# Side-chain swaps in a nanobody against a ferritin-like protein

The starting design is a 113-residue nanobody modelled against the helices of a ferritin-like diiron domain-containing protein from unclassified Candidatus Micrarchaeota.

Target: MTRRKVIDLLNTALELEHSARIQYLSHAETLFGLDSEPIIVRLKEIAGDELKHEEMFREQIGALGGVPSMKLAPTLQADGIKKVLEVNLKGETDAIDFYRKILEEIRNSKDELKYEDLRLEHQVRHVIMDEMEHAQELKLLLG

Starting design: QVQLQESGGGLVQAGGSLRLSCAASGNTSVLNAMGWYRQAPGKEREFVAAILVRDRTYYADSVKGRFTISRDNAKNTVYLQMNSLKPEDTAVYYCASIVDGYWGQGTQVTVSS

Structure prediction before any mutation:
Amino acid sequence: MTRRKVIDLLNTALELEHSARIQYLSHAETLFGLDSEPIIVRLKEIAGDELKHEEMFREQIGALGGVPSMKLAPTLQADGIKKVLEVNLKGETDAIDFYRKILEEIRNSKDELKYEDLRLEHQVRHVIMDEMEHAQELKLLLG
Amino acid sequence: QVQLQESGGGLVQAGGSLRLSCAASGNTSVLNAMGWYRQAPGKEREFVAAILVRDRTYYADSVKGRFTISRDNAKNTVYLQMNSLKPEDTAVYYCASIVDGYWGQGTQVTVSS
Repeated sequence: MTRRKVIDLLNTALELEHSARIQYLSHAETLFGLDSEPIIVRLKEIAGDELKHEEMFREQIGALGGVPSMKLAPTLQADGIKKVLEVNLKGETDAIDFYRKILEEIRNSKDELKYEDLRLEHQVRHVIMDEMEHAQELKLLLG
Repeated sequence: QVQLQESGGGLVQAGGSLRLSCAASGNTSVLNAMGWYRQAPGKEREFVAAILVRDRTYYADSVKGRFTISRDNAKNTVYLQMNSLKPEDTAVYYCASIVDGYWGQGTQVTVSS
């Protein structure tokens, strides 16, 4: 029960990361105009962080004997710098909330996960820290 | 309401240096994403440099290594240090708050050959 539950939660996280990366990249290309370039570049850099998170979740799902999902969670369109920042800030905070629940489930499942829980917990904590940094940055940019 | 005021422009010989200042009044959060842009006669306004949160800096290829953007939050001011100036750097230079879209009035930089 708990190993399967962890795999399912990690696949949901992977789908959120798929959508976050694609959304950041798509939003970056919707921003045109003279003053948008620094924001465009930064959004693409953040999308690069989301790809690293995808790679981690895929690896851990495979290590647990699961099959990594190829699906996306829902994405949102946005128009203009401020709306793009707002939409992605909400996405970051929602992801942080969900990943914290994954972290609690890993801790509750350590007997069934054996030593796999130690590395998995470390990796999920790292992702949470990255998402918290993204959220704070987006919030500061919004003012 | 935010107001941006550029200063420090002028006439300089090629190879010389200038430091531009952009003073912001009003909401200090605009300093979290500030940029410099320029417009030469007969050309479109173009990006020069930006400074975002956590001192992330970005530069147009044409100015990398010669220009440096910096910020002094205590003075609500962003600077553009321009070294090794070339005649093609001649333009009106504008500062802007990137996210909120406020623009200064501009300061003329003229680089003589």

Numbering runs sequentially along each chain, without an antibody scheme. The binder's CDR1 meets the target's C-terminus, and its framework covers target L34 to P38. CDR2 spans the helices bearing target R42 and E137, while CDR3 reaches hydrophobic target residues including I39, I81 and L85.

Every structure and binding outcome here comes from computation, not experiment. Each mutant is made from, and compared with, the best design so far, called the working design.

## D100S

Problem: Binder D100, in CDR3, forms a salt bridge with target K82. How does D100S affect binding strength?

Solution: Predicted strength is about the same. S100 makes no lasting contact, suggesting that the bridge contributes little. The swap is not kept.

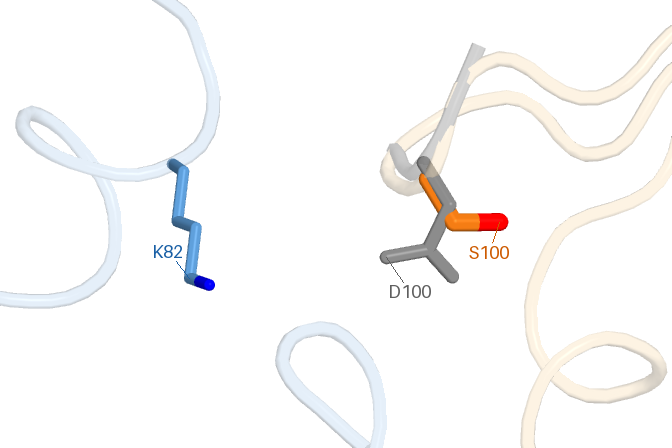
D100S beside target K82, with the old side chain gray, the new one orange and the target blue. Here and below, any dashes link polar atoms that lie close in one sampled model; some don't hold up in repeat predictions, and the text doesn't count them.

## V53R and R56T

Problem: In CDR2, binder V53 packs against target E137, L140 and L141, while binder R56 lies against target R42 and forms a salt bridge with E137. Should V53R with R56T enhance or reduce affinity?

Solution: The pair is expected to reduce it greatly. No reliable pose emerges, so contacts cannot show which swap is responsible.

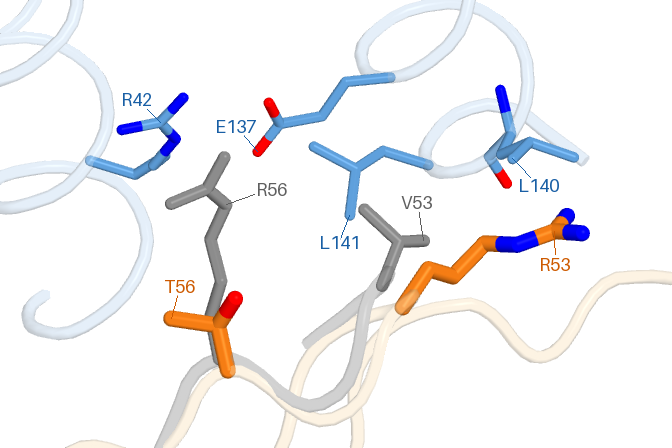
V53R and R56T laid onto the working design's pose, with target R42, E137, L140 and L141.

## R54V

Problem: Binder R54, in CDR2, touches target E133 and hydrogen-bonds to Q136. Is R54V good or bad news for binding?

Solution: Bad news, by prediction. V54 rests against target E137 instead, and probably lacks the reach and polar tip that made arginine useful.

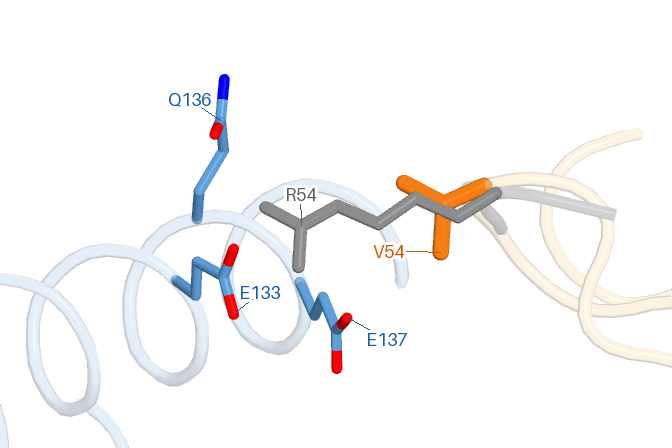
R54V with target E133, Q136 and E137.

## N32R and R56V

Problem: Binder N32, in CDR1, touches target L140 and hydrogen-bonds to its backbone; binder R56 pairs with target E137. Up, down or flat: where do N32R and R56V take binding?

Solution: Predicted binding goes down. R32 bonds to the backbone of target L141 and L142 and touches L141 and G143. V56 has no stable contact, and binder L52 and R54 lose packing. The missing salt bridge is a plausible cause, though neither swap is isolated.

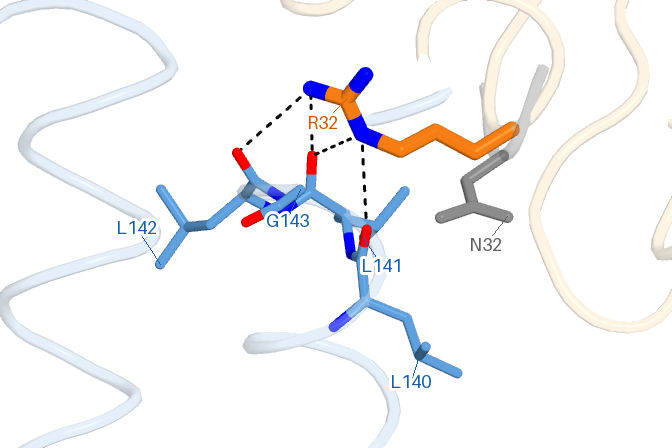
N32R with target L140, L141, L142 and G143.

## R56S

Problem: Binder R56 pairs with target E137 while lying against the similarly charged R42. Is the R56S mutant predicted to bind more strongly?

Solution: No, it is predicted to bind far more weakly. S56 holds neither partner. The salt bridge and packing apparently outweigh any repulsion between the arginines.

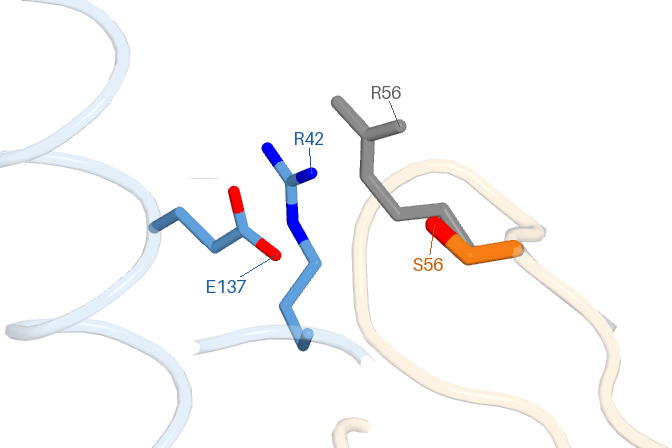
R56S with target R42 and E137.

## L52A and Y58N

Problem: In CDR2, binder L52 touches target R42, while binder Y58 lies against target V41 and E45, hydrogen-bonding to the latter. Weaker or stronger: the binder with L52A and Y58N?

Solution: Much weaker in the model, with no dependable placement. Shrinking both side chains may remove too much packing surface.

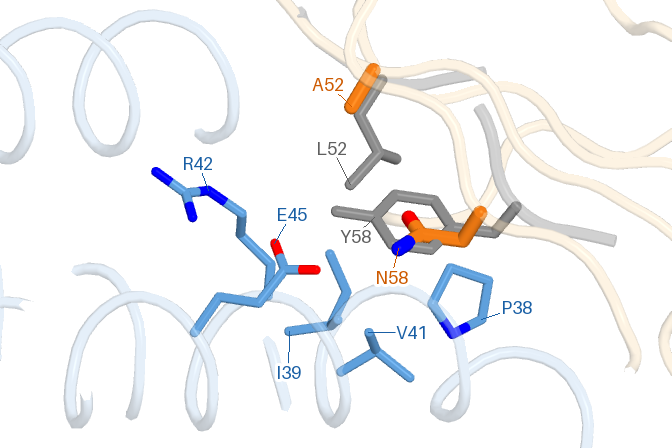
L52A and Y58N with target P38, I39, V41, R42 and E45.

## L52K

Problem: Binder L52 rests against target R42. Identify the impact of L52K on binding strength.

Solution: Predicted strength decreases sharply, and the pose becomes uncertain. A likely reason is the extra positive charge beside target R42, which already neighbours binder R56.

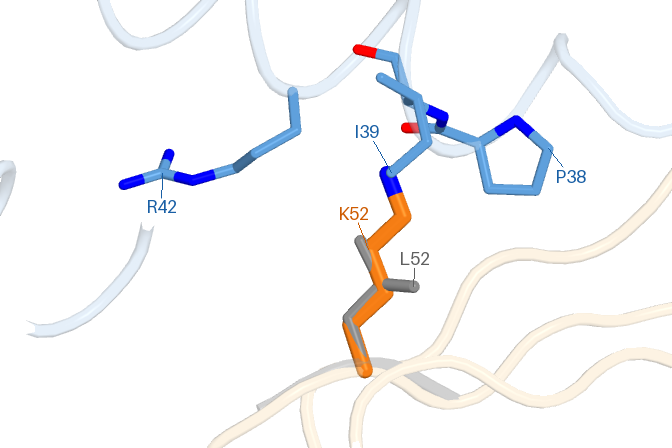
L52K laid onto the working design's pose, with target P38, I39 and R42.

## I98K and V99W

Problem: In CDR3, binder I98 touches target P38 and I39, and binder V99 meets target I81, K82, L85 and L141. Is I98K with V99W expected to enhance or reduce affinity?

Solution: A large reduction is expected, and the mutant finds no convincing fit. Lysine may bury a charge, tryptophan may crowd the site, or both.

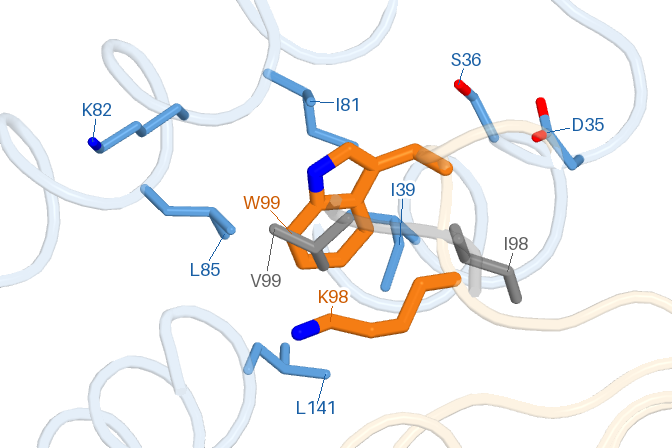
I98K and V99W with target residues including D35, I39, I81, L85 and L141.

## N32R and V99M

Problem: Binder N32 bonds to the backbone of target L140, and binder V99 sits among target I81, K82, L85 and L141. Are N32R and V99M good or bad news for binding?

Solution: Good news, by prediction, and this mutant becomes the working design. R32 bonds to the backbone of target L141 and touches L141 and G143, while M99 packs against target I81 and L85. Binder L52 and R54 lose some packing, and D100 loses its salt bridge. Arginine may suit the exposed carbonyls at a helix end, and flexible methionine may fit the hydrophobic patch, but neither can take sole credit.

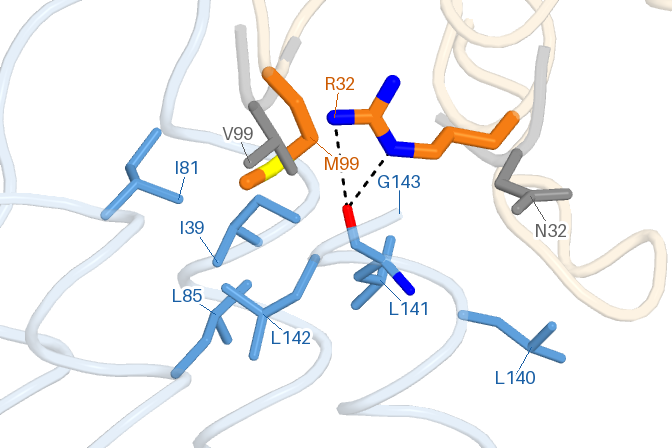
N32R and V99M with target residues including I81, L85, L140, L141 and G143.

## I98L

Problem: Binder I98 contacts target P38 and I39. Does I98L send binding up or down, or leave it flat?

Solution: Predicted binding goes up, and I98L joins the working design. L98 lies against target D35 and P38. Binder L52 trades target P38 for R42, while binder R32 and Y37 stop packing against target G143 and D35, respectively. Moving the side chain's branch outward may let the interface settle more comfortably.

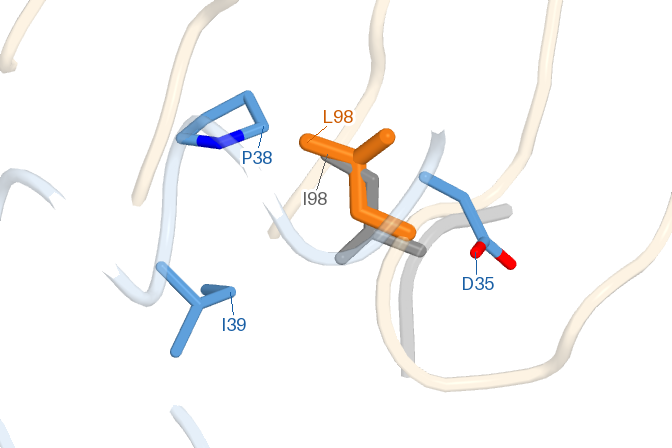
I98L with target D35, P38 and I39.

## A33W and M99R

Problem: Binder A33, in CDR1, only grazes target L141, and binder M99 contacts target I81 and L85. Is the mutant with A33W and M99R predicted to bind more strongly?

Solution: No, predicted binding is far weaker, with no trustworthy pose. Bulk at position 33 or charge against the hydrophobic patch could be responsible.

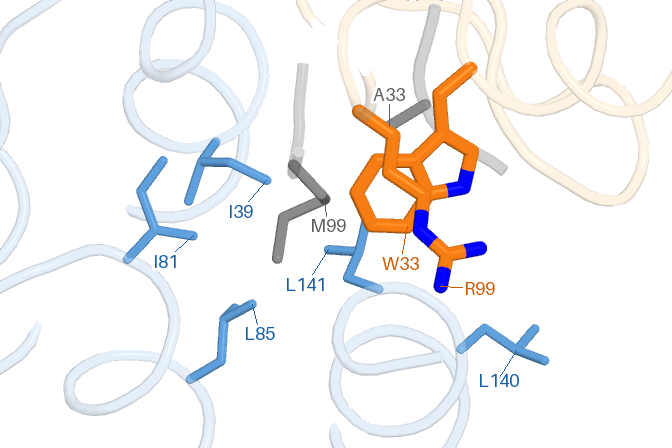
A33W and M99R with target I39, I81, L85, L140 and L141.

## V53S and S97G

Problem: Binder V53 touches target E137, L140 and L141; binder S97, in CDR3, has no persistent target contact. Weaker or stronger: the binder with V53S and S97G?

Solution: Much weaker, as modelled. S53 retains only target L140, and G97 gains no partner. Lost hydrophobic packing is plausible as the cause, though glycine may also loosen CDR3.

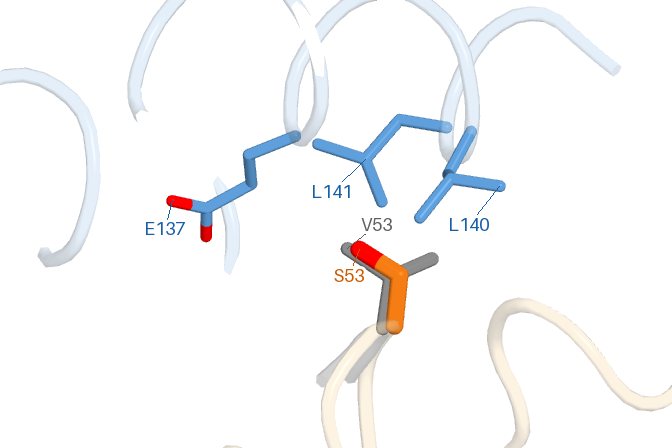
V53S with target E137, L140 and L141.

## L98R

Problem: Binder L98 sits against target D35 and P38. What does L98R do to binding strength?

Solution: Computed strength decreases steeply, and the binder cannot be placed reliably. Despite the acidic target D35 nearby, the site seems to need a compact, nonpolar side chain.

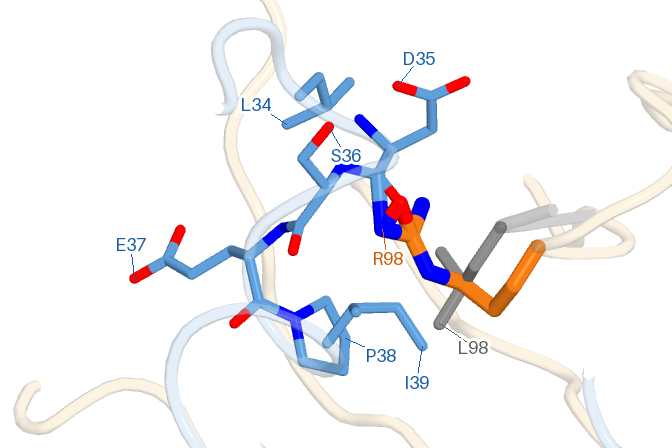
L98R with target L34 through I39.

## Y58E

Problem: Binder Y58 packs against target V41, R42 and E45 and hydrogen-bonds to E45. Should Y58E enhance or reduce affinity?

Solution: It is expected to reduce affinity greatly. E58 keeps target V41 but puts negative charge near E45. Repulsion and the loss of the ring's contacts probably outweigh a new hydrogen bond from binder R54 to the backbone of target E133.

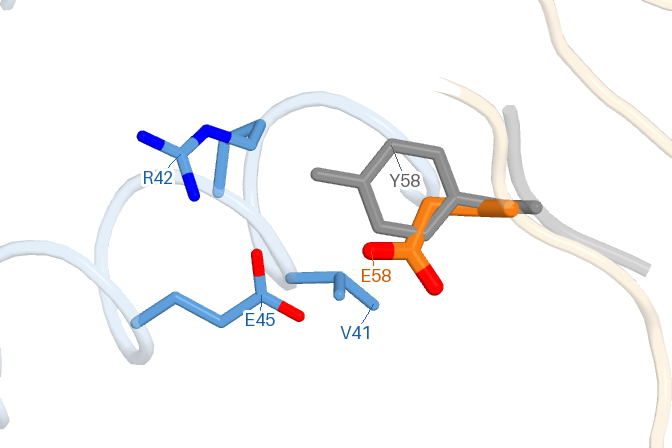
Y58E with target V41, R42 and E45.

## L52F and V53A

Problem: Binder L52 touches target I39 and R42, and binder V53 touches target E137, L140 and L141. Are L52F and V53A good or bad news for binding?

Solution: Very bad news, by prediction. F52 adds target P38 and L141 to its contacts, while A53 keeps only L140. The parallel with V53S suggests that valine's packing matters, although the ring could also be a poor fit.

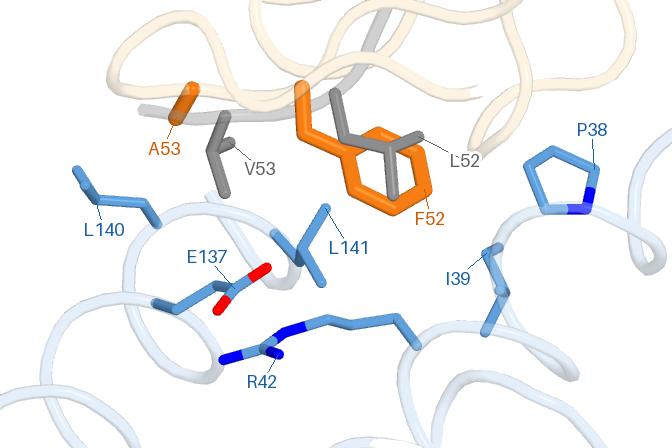
L52F and V53A with target P38, I39, R42, E137, L140 and L141.

## R32Y and M99W

Problem: Binder R32 touches target L141 and bonds to its backbone; binder M99 meets target I81 and L85. Up, down or flat: where do R32Y and M99W take binding?

Solution: Predicted binding goes far down, leaving no clear pose. Both mutants with tryptophan at 99 fare badly, which suggests crowding, but each carries a second swap.

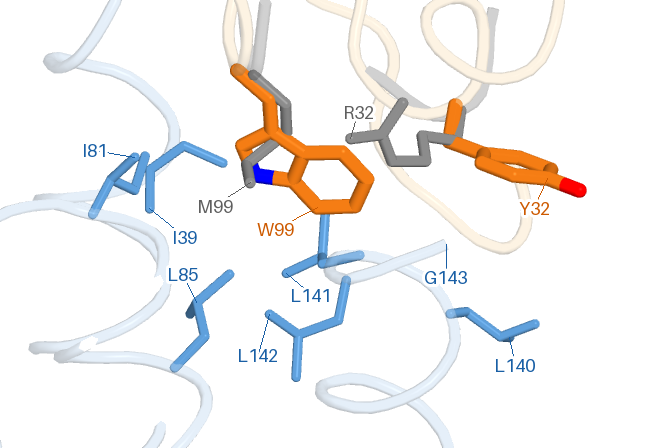
R32Y and M99W laid onto the working design's pose, with target residues including I81, L85 and L141.

## R56K

Problem: Binder R56 lies against target R42 and E137, forming a salt bridge with the latter. Is the R56K mutant predicted to bind more strongly?

Solution: No, it is predicted to bind more weakly. K56 touches both residues and keeps its charge near target R42, but loses the bridge. Arginine's reach and broad charged tip seem to matter beyond charge alone.

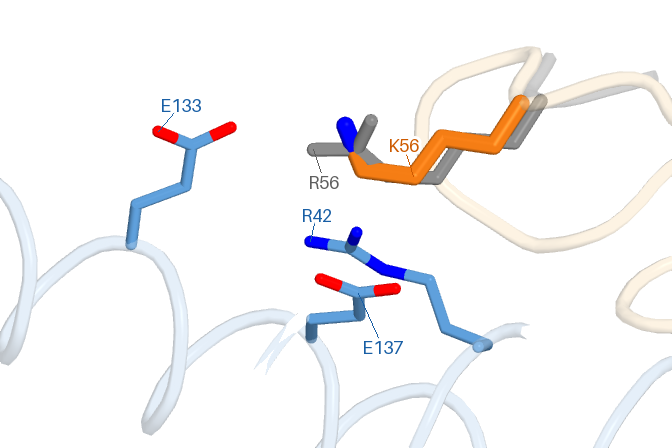
R56K with target R42, E133 and E137.

## The final design and what the target wants

The best design overall carries N32R, I98L and V99M. It is predicted to bind better than the start, with a confidently modelled interface.

Final design: QVQLQESGGGLVQAGGSLRLSCAASGNTSVLRAMGWYRQAPGKEREFVAAILVRDRTYYADSVKGRFTISRDNAKNTVYLQMNSLKPEDTAVYYCASLMDGYWGQGTQVTVSS

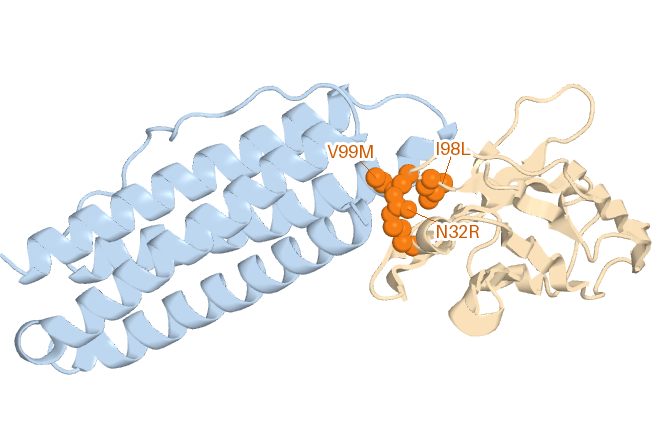
The final complex, with the target pale blue, the binder pale orange and the N32R, I98L and V99M side chains as orange spheres.

In the binder's CDR2, the predictions favor arginine at 56 to bridge to target E137, and tyrosine at 58 to cover target V41 and bond to E45. They also favor leucine at 52 beside target I39 and R42, arginine over valine at 54, and probably valine at 53 against target L140 and L141.

In CDR3, they favor medium-sized hydrophobic side chains: leucine at 98 against target P38, and methionine at 99 against target I81 and L85. Methionine's benefit is seen only together with binder R32, which bonds to the backbone near the target's C-terminus. The salt bridge from binder D100 appears dispensable. Binder Y37, R45, F47 and A50 cover target L34 and P38, but alternatives there are untested.

The predictions argue against positive charge at binder 52 or 98, negative charge at 58, and shortening 56. With less certainty, because the swaps come in pairs, they also disfavor tiny residues or arginine at 53, tryptophan at 33, and tryptophan or arginine at 99.